Student: The target is hemerythrin, with this sequence: MGKHAIPEPYKWNDSFQVFYDSIDKQHQGLFDGVFAVEKAPGDGGKLAALVKIVGDHFSAEEAMMTAKNYPAFSDHKAKHDEFLGTIKGLSAPVDGKTVDFAKDWLVNHIKEIDFGYKGKL

The starting antibody Fv, numbered sequentially along each chain, is: VH: QVQLVQSGAEVKKPGASVKVSCKASGYTYDRYYNNWVRQAPGQGLEWIGVIFFVLNLTWLDQKFKDRVTITVDKSTSTAYMELSSLRSEDTAVYYCARSDYDLLYIDYWGQGTLVTVSS VL: EIVLTQSPATLSLSPGERATLSCRASESSSESFPARLNWFQQKPGQPPKLLIHAASRLFSGVPSRFSGSGSGTDFTLTISSLEPEDFAVYFCQQHNVKSKTFGGGTKVEIK

Computed backbone of the complex, before any changes:
Amino acid sequence: MGKHAIPEPYKWNDSFQVFYDSIDKQHQGLFDGVFAVEKAPGDGGKLAALVKIVGDHFSAEEAMMTAKNYPAFSDHKAKHDEFLGTIKGLSAPVDGKTVDFAKDWLVNHIKEIDFGYKGKL
Amino acid sequence: QVQLVQSGAEVKKPGASVKVSCKASGYTYDRYYNNWVRQAPGQGLEWIGVIFFVLNLTWLDQKFKDRVTITVDKSTSTAYMELSSLRSEDTAVYYCARSDYDLLYIDYWGQGTLVTVSS
Amino acid sequence: EIVLTQSPATLSLSPGERATLSCRASESSSESFPARLNWFQQKPGQPPKLLIHAASRLFSGVPSRFSGSGSGTDFTLTISSLEPEDFAVYFCQQHNVKSKTFGGGTKVEIK
């Protein structure tokens, strides 16, 4: 689906580094959150936790962008808003195709979009 | 080659329903939204709703929420839009149109389906 | 809810002239971000065709005489020198996954 390979098992690794300690840590939490939903797709609590950590991460990342007047902030935020709006519509049980969508989105968002701010925040 | 091919023109009476089909070819629908937009004769474009079928999520404009159902048949790569309780003001060309989940624009449109509602 | 107001409703011009079309969003900068603002061309009997996305980015295959600009609530489509095929209706559109809004259109017609 996307341009970048989805790691198996689904876990953050050094190829995803953006070199901001807080953001890299938050990205690790997102990988863990998606993996938790995959392992317990009927658990609405894990889905709700994933939605929350995604929203919190987007807010923190956007704040770093606005603090530095990052030129691509509006494009970046629009992509965040679309994904967050989409996953807020999900319900448990979460099927395998939905998990695959979330995995693919996160991998490609980091490597295609987040990498754009390396060294600039 | 990406194509969206819609079903043919329909003539309906007030109070009836119409179901317009939109067959996709040349792409897999797993990363695309399927939008529905209508245009009354001589008028502008009006968004009806959308389905992100891989996630089984549908959003409808509030104006249509009670009268429109959007569905997809995965085995035929075909989306459907059904509009019920037809009125004369529903006379329009109905378009299906796709958008990528990660891009903020519609890139391909079907050819349109004229629905005429008359007594 | 975003309302897009286009002006003028009709623009009567000759081939070779410059066309300037306006689109104004009713509110909310987060909902009217340039990233969400698109322009479409529509000819009679045809579906719309994408010209400009993200307020200013030319879609693939669209001639360079088309350009877009704007931010906040005010957006502009410019056709630097009208060709015969450019006499059509132009719509601005705001894109959100949960809703899409179209402007009422500007008809560019031959003088």

Tutor: Every structure and binding outcome here is a computed prediction, not a measurement.

Student: What does proline in place of light-chain Glu31 do?

Tutor: Predicted affinity rises. The glutamate has no lasting contact, whereas proline rests against target Phe73 and Lys77 and makes a backbone hydrogen bond with Ser74. Light-chain Arg36 meets target Ala78 but loses its salt bridges to Asp81 and Glu82. The ring's nonpolar fit seems to outweigh that loss. This mutant becomes the reference, the design that further swaps build on and are compared with.

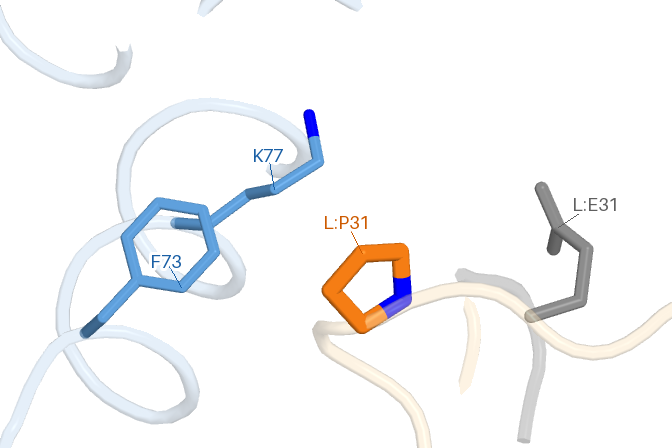
Proline (orange) in place of light-chain Glu31 (gray, overlaid on the new pose), with target Phe73 and Lys77 in blue. Only one of the repeated predictions is pictured each time, with dashes for its possible hydrogen bonds; the discussion ignores those that don't recur across predictions.

Student: And leucine in place of heavy-chain Arg31?

Tutor: It scores below the reference. Arginine lies against target Phe101 and forms a salt bridge with Asp104, while leucine only grazes Met1 and Phe101. Both reach and positive charge probably matter, and arginine stays.

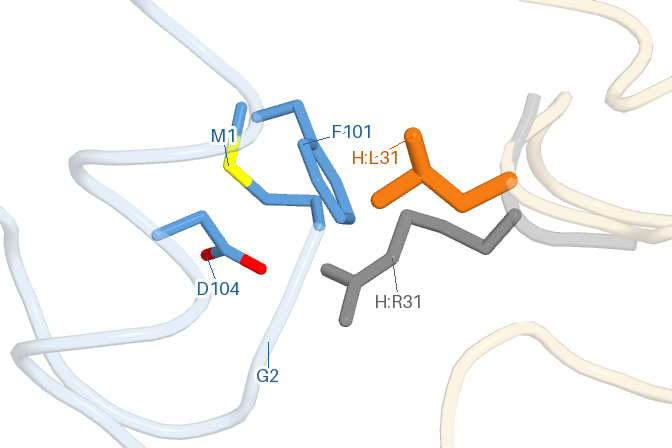
Leucine in place of heavy-chain Arg31, with target Met1, Gly2, Phe101 and Asp104.

Student: What about alanine in place of heavy-chain Tyr33?

Tutor: That swap is predicted to be harmful and is dropped. Tyrosine hydrogen-bonds to target Glu82 and Thr86, which a methyl group cannot do, and heavy-chain Phe52 also loses contact with target Phe101. The likely cost is giving up those bonds with nothing nearby taking over.

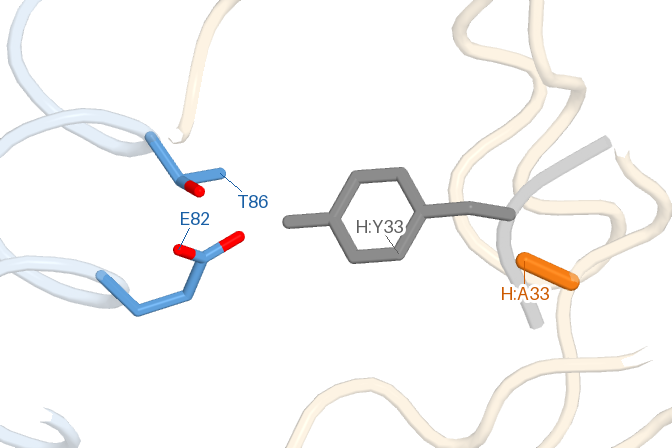
Alanine in place of heavy-chain Tyr33, with target Glu82 and Thr86.

Student: How does glutamate in place of heavy-chain Leu103 fare?

Tutor: It comes out ahead in the prediction and becomes the reference. Leucine has no stable partner, while glutamate brushes target Lys79, suggesting charge attraction short of a salt bridge. Shifts elsewhere may also count: light-chain Ser32 and Ala35 gain backbone hydrogen bonds with target Ser74, though light-chain Val97 lets go of target Glu82.

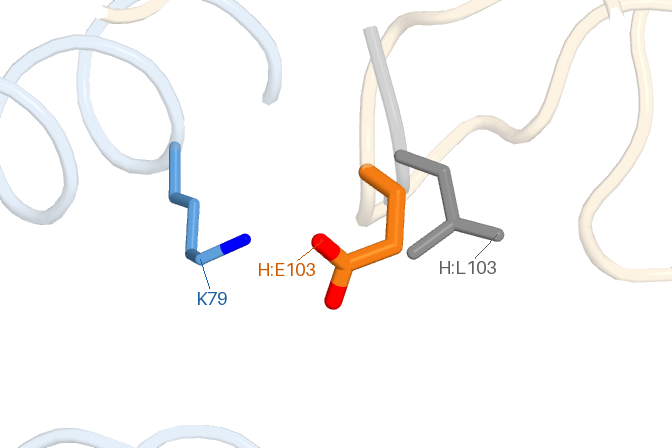
Glutamate in place of heavy-chain Leu103, with target Lys79.

Student: What happens with phenylalanine in place of heavy-chain Leu55?

Tutor: Predicted affinity falls sharply, so leucine stays. Both side chains sit against target Thr98 and Phe101, and the ring also reaches Thr86. However, light-chain Lys98 loses its salt bridge and hydrogen bond to target Glu82. The bulkier ring may shift the antibody at the expense of contacts elsewhere.

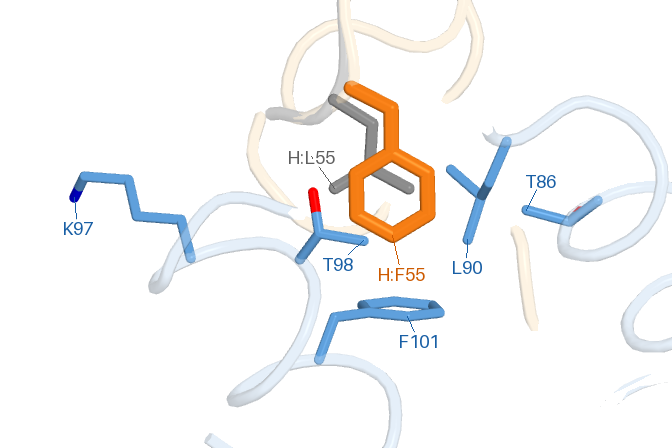
Phenylalanine in place of heavy-chain Leu55, with target Thr86, Leu90, Lys97, Thr98 and Phe101.

Student: And glycine in place of light-chain Ala35?

Tutor: This mutant comes out behind in the prediction and is set aside. Glycine keeps the backbone hydrogen bond with target Ser74 but lacks alanine's contact with Asp75. Light-chain Pro31 and Ser32 also lose their bonds to target Ser74, perhaps because glycine loosens the loop.

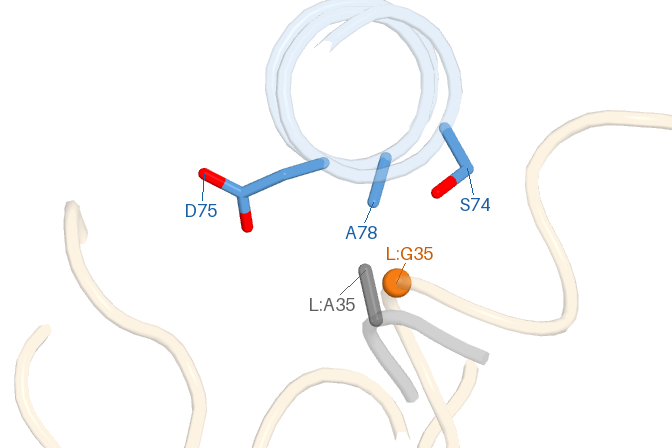
Glycine in place of light-chain Ala35, with target Ser74, Asp75 and Ala78.

Student: What about valine in place of heavy-chain Leu104?

Tutor: It scores below the reference, which keeps leucine. Leucine spans target Ala78 and Glu82, whereas valine meets only Glu82 and seems too short to cover both. Light-chain Lys98 again loses its bonds to target Glu82.

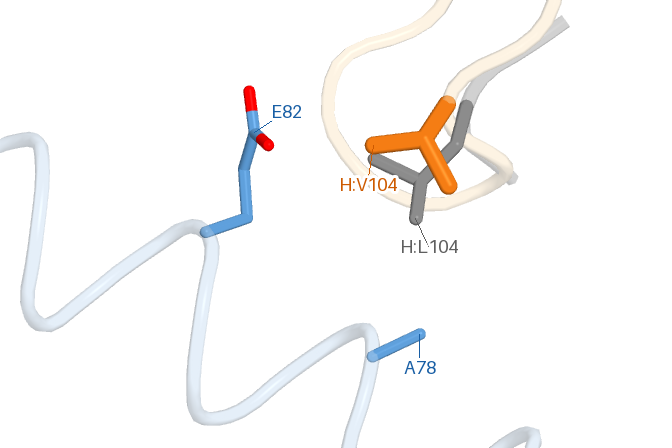
Valine in place of heavy-chain Leu104, with target Ala78 and Glu82.

Student: How does arginine in place of light-chain Ala35 do?

Tutor: It is predicted to be very harmful and is dropped. Alanine fits against target Ser74 and Asp75, but the mutant cannot be placed reliably on the target, so its contacts are unknown. Together with the glycine result, this suggests room for a small side chain only, despite the nearby negative charge.

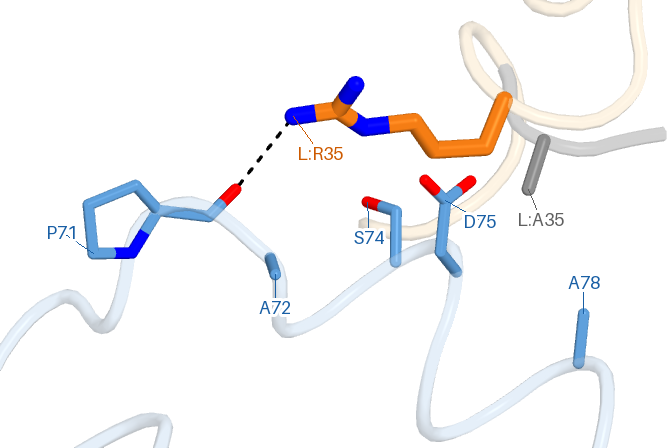
Arginine in place of light-chain Ala35, with target Pro71, Ala72, Ser74, Asp75 and Ala78.

Student: What about asparagine in place of heavy-chain Val54, with glycine in place of heavy-chain Asn56?

Tutor: The pair scores far below the reference, and neither is kept. Neither original residue holds a contact in the reference, and the mutant's position is uncertain, so contacts don't explain the result.

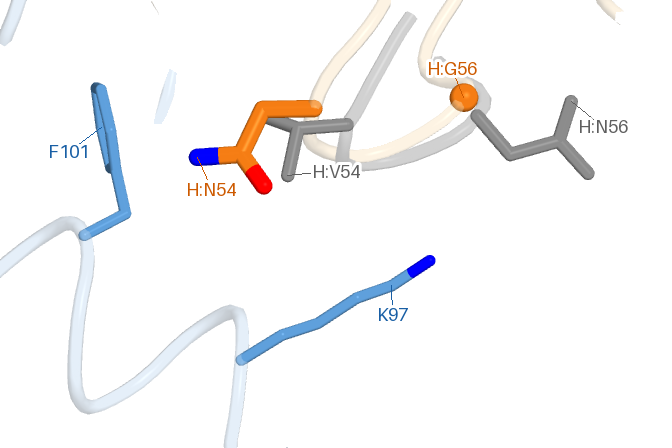
Asparagine and glycine in place of heavy-chain Val54 and Asn56, with target Lys97 and Phe101.

Student: And histidine in place of heavy-chain Leu57?

Tutor: Predicted affinity falls steeply, and leucine stays. It only skims target Thr86, Gly89 and Leu90, yet histidine leaves no trustworthy model of the complex. A polar ring may suit that spot poorly, though such light contacts hardly explain so large a fall.

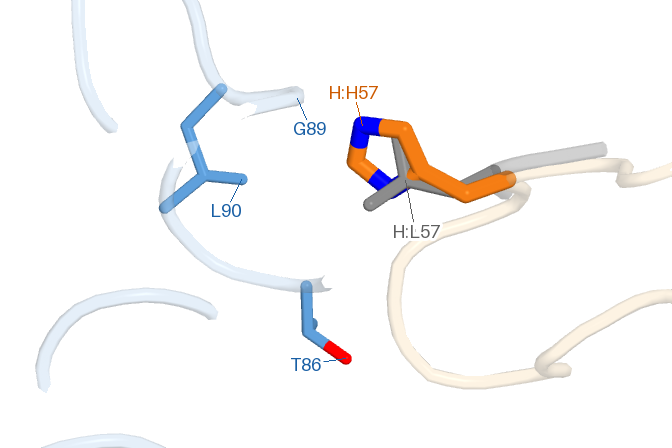
Histidine in place of heavy-chain Leu57, with target Thr86, Gly89 and Leu90.

Student: What comes of combining histidine in place of heavy-chain Tyr33, arginine in place of heavy-chain Leu55 and valine in place of light-chain Ser32?

Tutor: The mutant comes out far behind in the prediction and is discarded. In the reference, the tyrosine bonds to target Glu82, the leucine covers target Thr98 and Phe101, and the serine meets target Ser74, Lys77 and Ala78. The mutant has no dependable placement, and no single swap can be blamed.

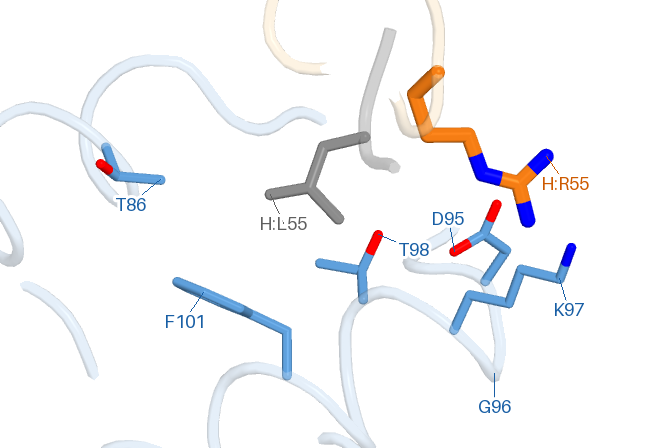
Arginine in place of heavy-chain Leu55, overlaid on the reference pose, with target Thr86, Asp95, Gly96, Lys97, Thr98 and Phe101.

Student: What does isoleucine in place of heavy-chain Glu103 do?

Tutor: Predicted affinity falls, so glutamate remains. The light contact with target Lys79 disappears, as do the bonds from heavy-chain Arg31 and Tyr33 to target Asp104 and Glu82, respectively. Both leucine and isoleucine trail glutamate here, which supports a preference for negative charge.

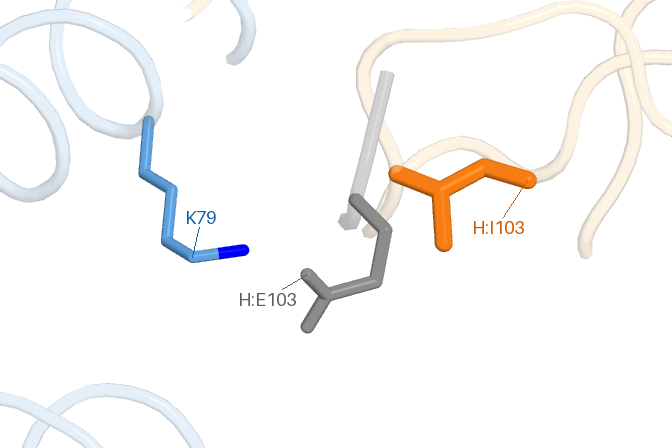
Isoleucine in place of heavy-chain Glu103, with target Lys79.

Student: How about lysine in place of heavy-chain Ser99, with leucine in place of light-chain Val97?

Tutor: The pair is predicted to be helpful, and this mutant becomes the reference. Serine has no regular partner, whereas lysine forms a salt bridge with target Glu82. Valine touches target Asp81, while the longer leucine lies over Glu82 and Gly85. Heavy-chain Tyr33 switches its hydrogen bond to target Thr86, and heavy-chain Arg31 loses its salt bridge. Charge pairing and closer fit could both contribute, but their shares cannot be separated.

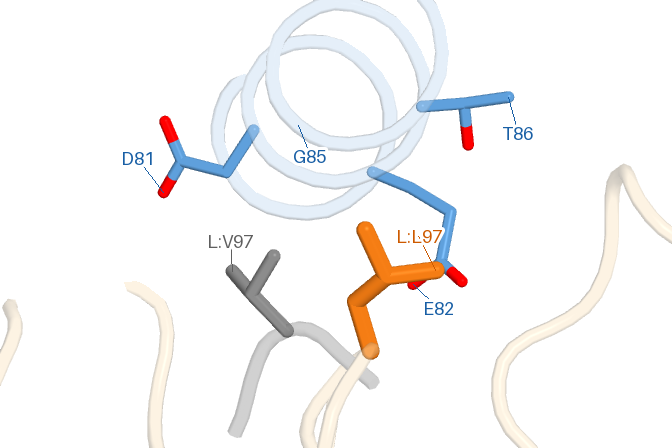
Leucine in place of light-chain Val97, with target Asp81, Glu82, Gly85 and Thr86.

Student: And phenylalanine in place of heavy-chain Tyr29?

Tutor: It is predicted to be harmless, scoring about level with the reference. Neither ring consistently touches the target, so the hydroxyl seems to matter little. The reference keeps tyrosine.

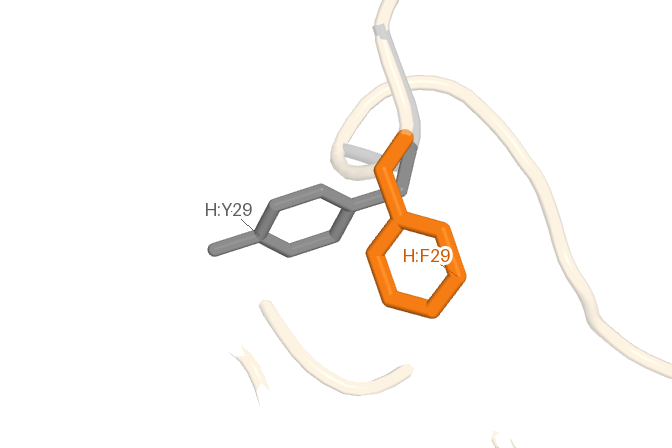
Phenylalanine in place of heavy-chain Tyr29, with no target residue near enough to draw.

Student: What about serine in place of each of heavy-chain Tyr33, light-chain Pro34 and light-chain Arg57?

Tutor: Predicted affinity rises, and all three are kept. Light-chain Ser34 hydrogen-bonds to target Ser74, which proline only brushes. The other serines make no lasting contact, giving up tyrosine's bond to target Thr86 and arginine's salt bridge with target Asp75. Meanwhile, heavy-chain Tyr101 trades its hydrogen bond with target Asp104 for bonds to Thr86 and the Glu82 backbone. That takeover may explain why losing heavy-chain Tyr33 is tolerated here, unlike in the alanine mutant, but no swap can be credited alone.

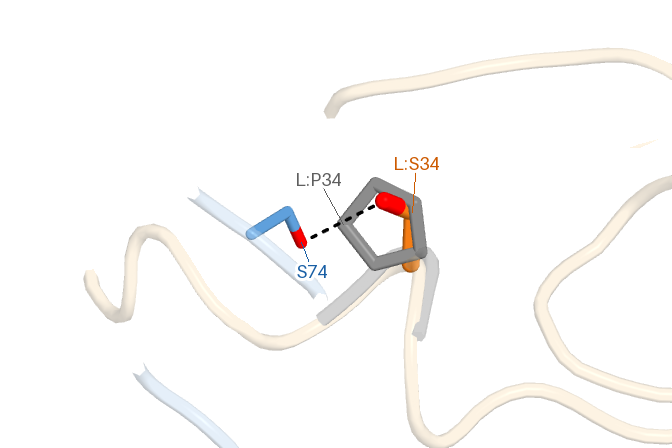
Serine in place of light-chain Pro34, with target Ser74.

Student: Which design is best overall?

Tutor: That last mutant, which scores far above the start and has a confidently predicted interface. It carries heavy-chain Ser33, Lys99 and Glu103, and light-chain Pro31, Ser34, Ser57 and Leu97. Its sequence is: VH: QVQLVQSGAEVKKPGASVKVSCKASGYTYDRYSNNWVRQAPGQGLEWIGVIFFVLNLTWLDQKFKDRVTITVDKSTSTAYMELSSLRSEDTAVYYCARKDYDELYIDYWGQGTLVTVSS VL: EIVLTQSPATLSLSPGERATLSCRASESSSPSFSARLNWFQQKPGQPPKLLIHAASSLFSGVPSRFSGSGSGTDFTLTISSLEPEDFAVYFCQQHNLKSKTFGGGTKVEIK

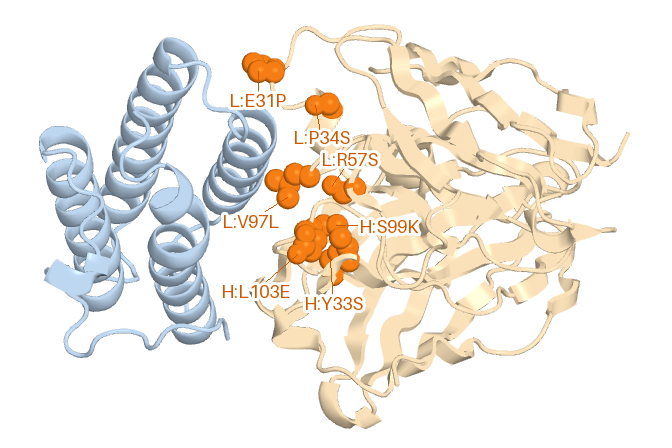
The final complex, with the target pale blue, the binder pale orange and side chains that differ from the start as orange spheres.

Student: So what does this target want from a binder?

Tutor: The predictions favor surrounding target Glu82 with a positive charge from heavy-chain Lys99, hydrogen bonds from heavy-chain Tyr101 and light-chain His95, and nonpolar cover from light-chain Leu97. Around target Phe101, they favor the ring of heavy-chain Tyr101 and a medium-sized aliphatic side chain, heavy-chain Leu55.

Along target Phe73 to Ala78, they favor compact light-chain residues that fit closely or hydrogen-bond: Pro31, Ser32, Ser34 and Ala35. Nearby charges are matched, with light-chain Arg36 at target Asp81 and an acid preferred at heavy-chain position 103, probably for target Lys79.

They disfavor a bulky ring at heavy-chain position 55, glycine or arginine at light-chain position 35, and removing hydrogen bonds to target Glu82 and Thr86 without replacement. They also favor keeping heavy-chain Arg31, Leu57, Leu104 and the Val54 and Asn56 pair: none is a steady contact in the final model, yet the swaps tried there lower predicted affinity.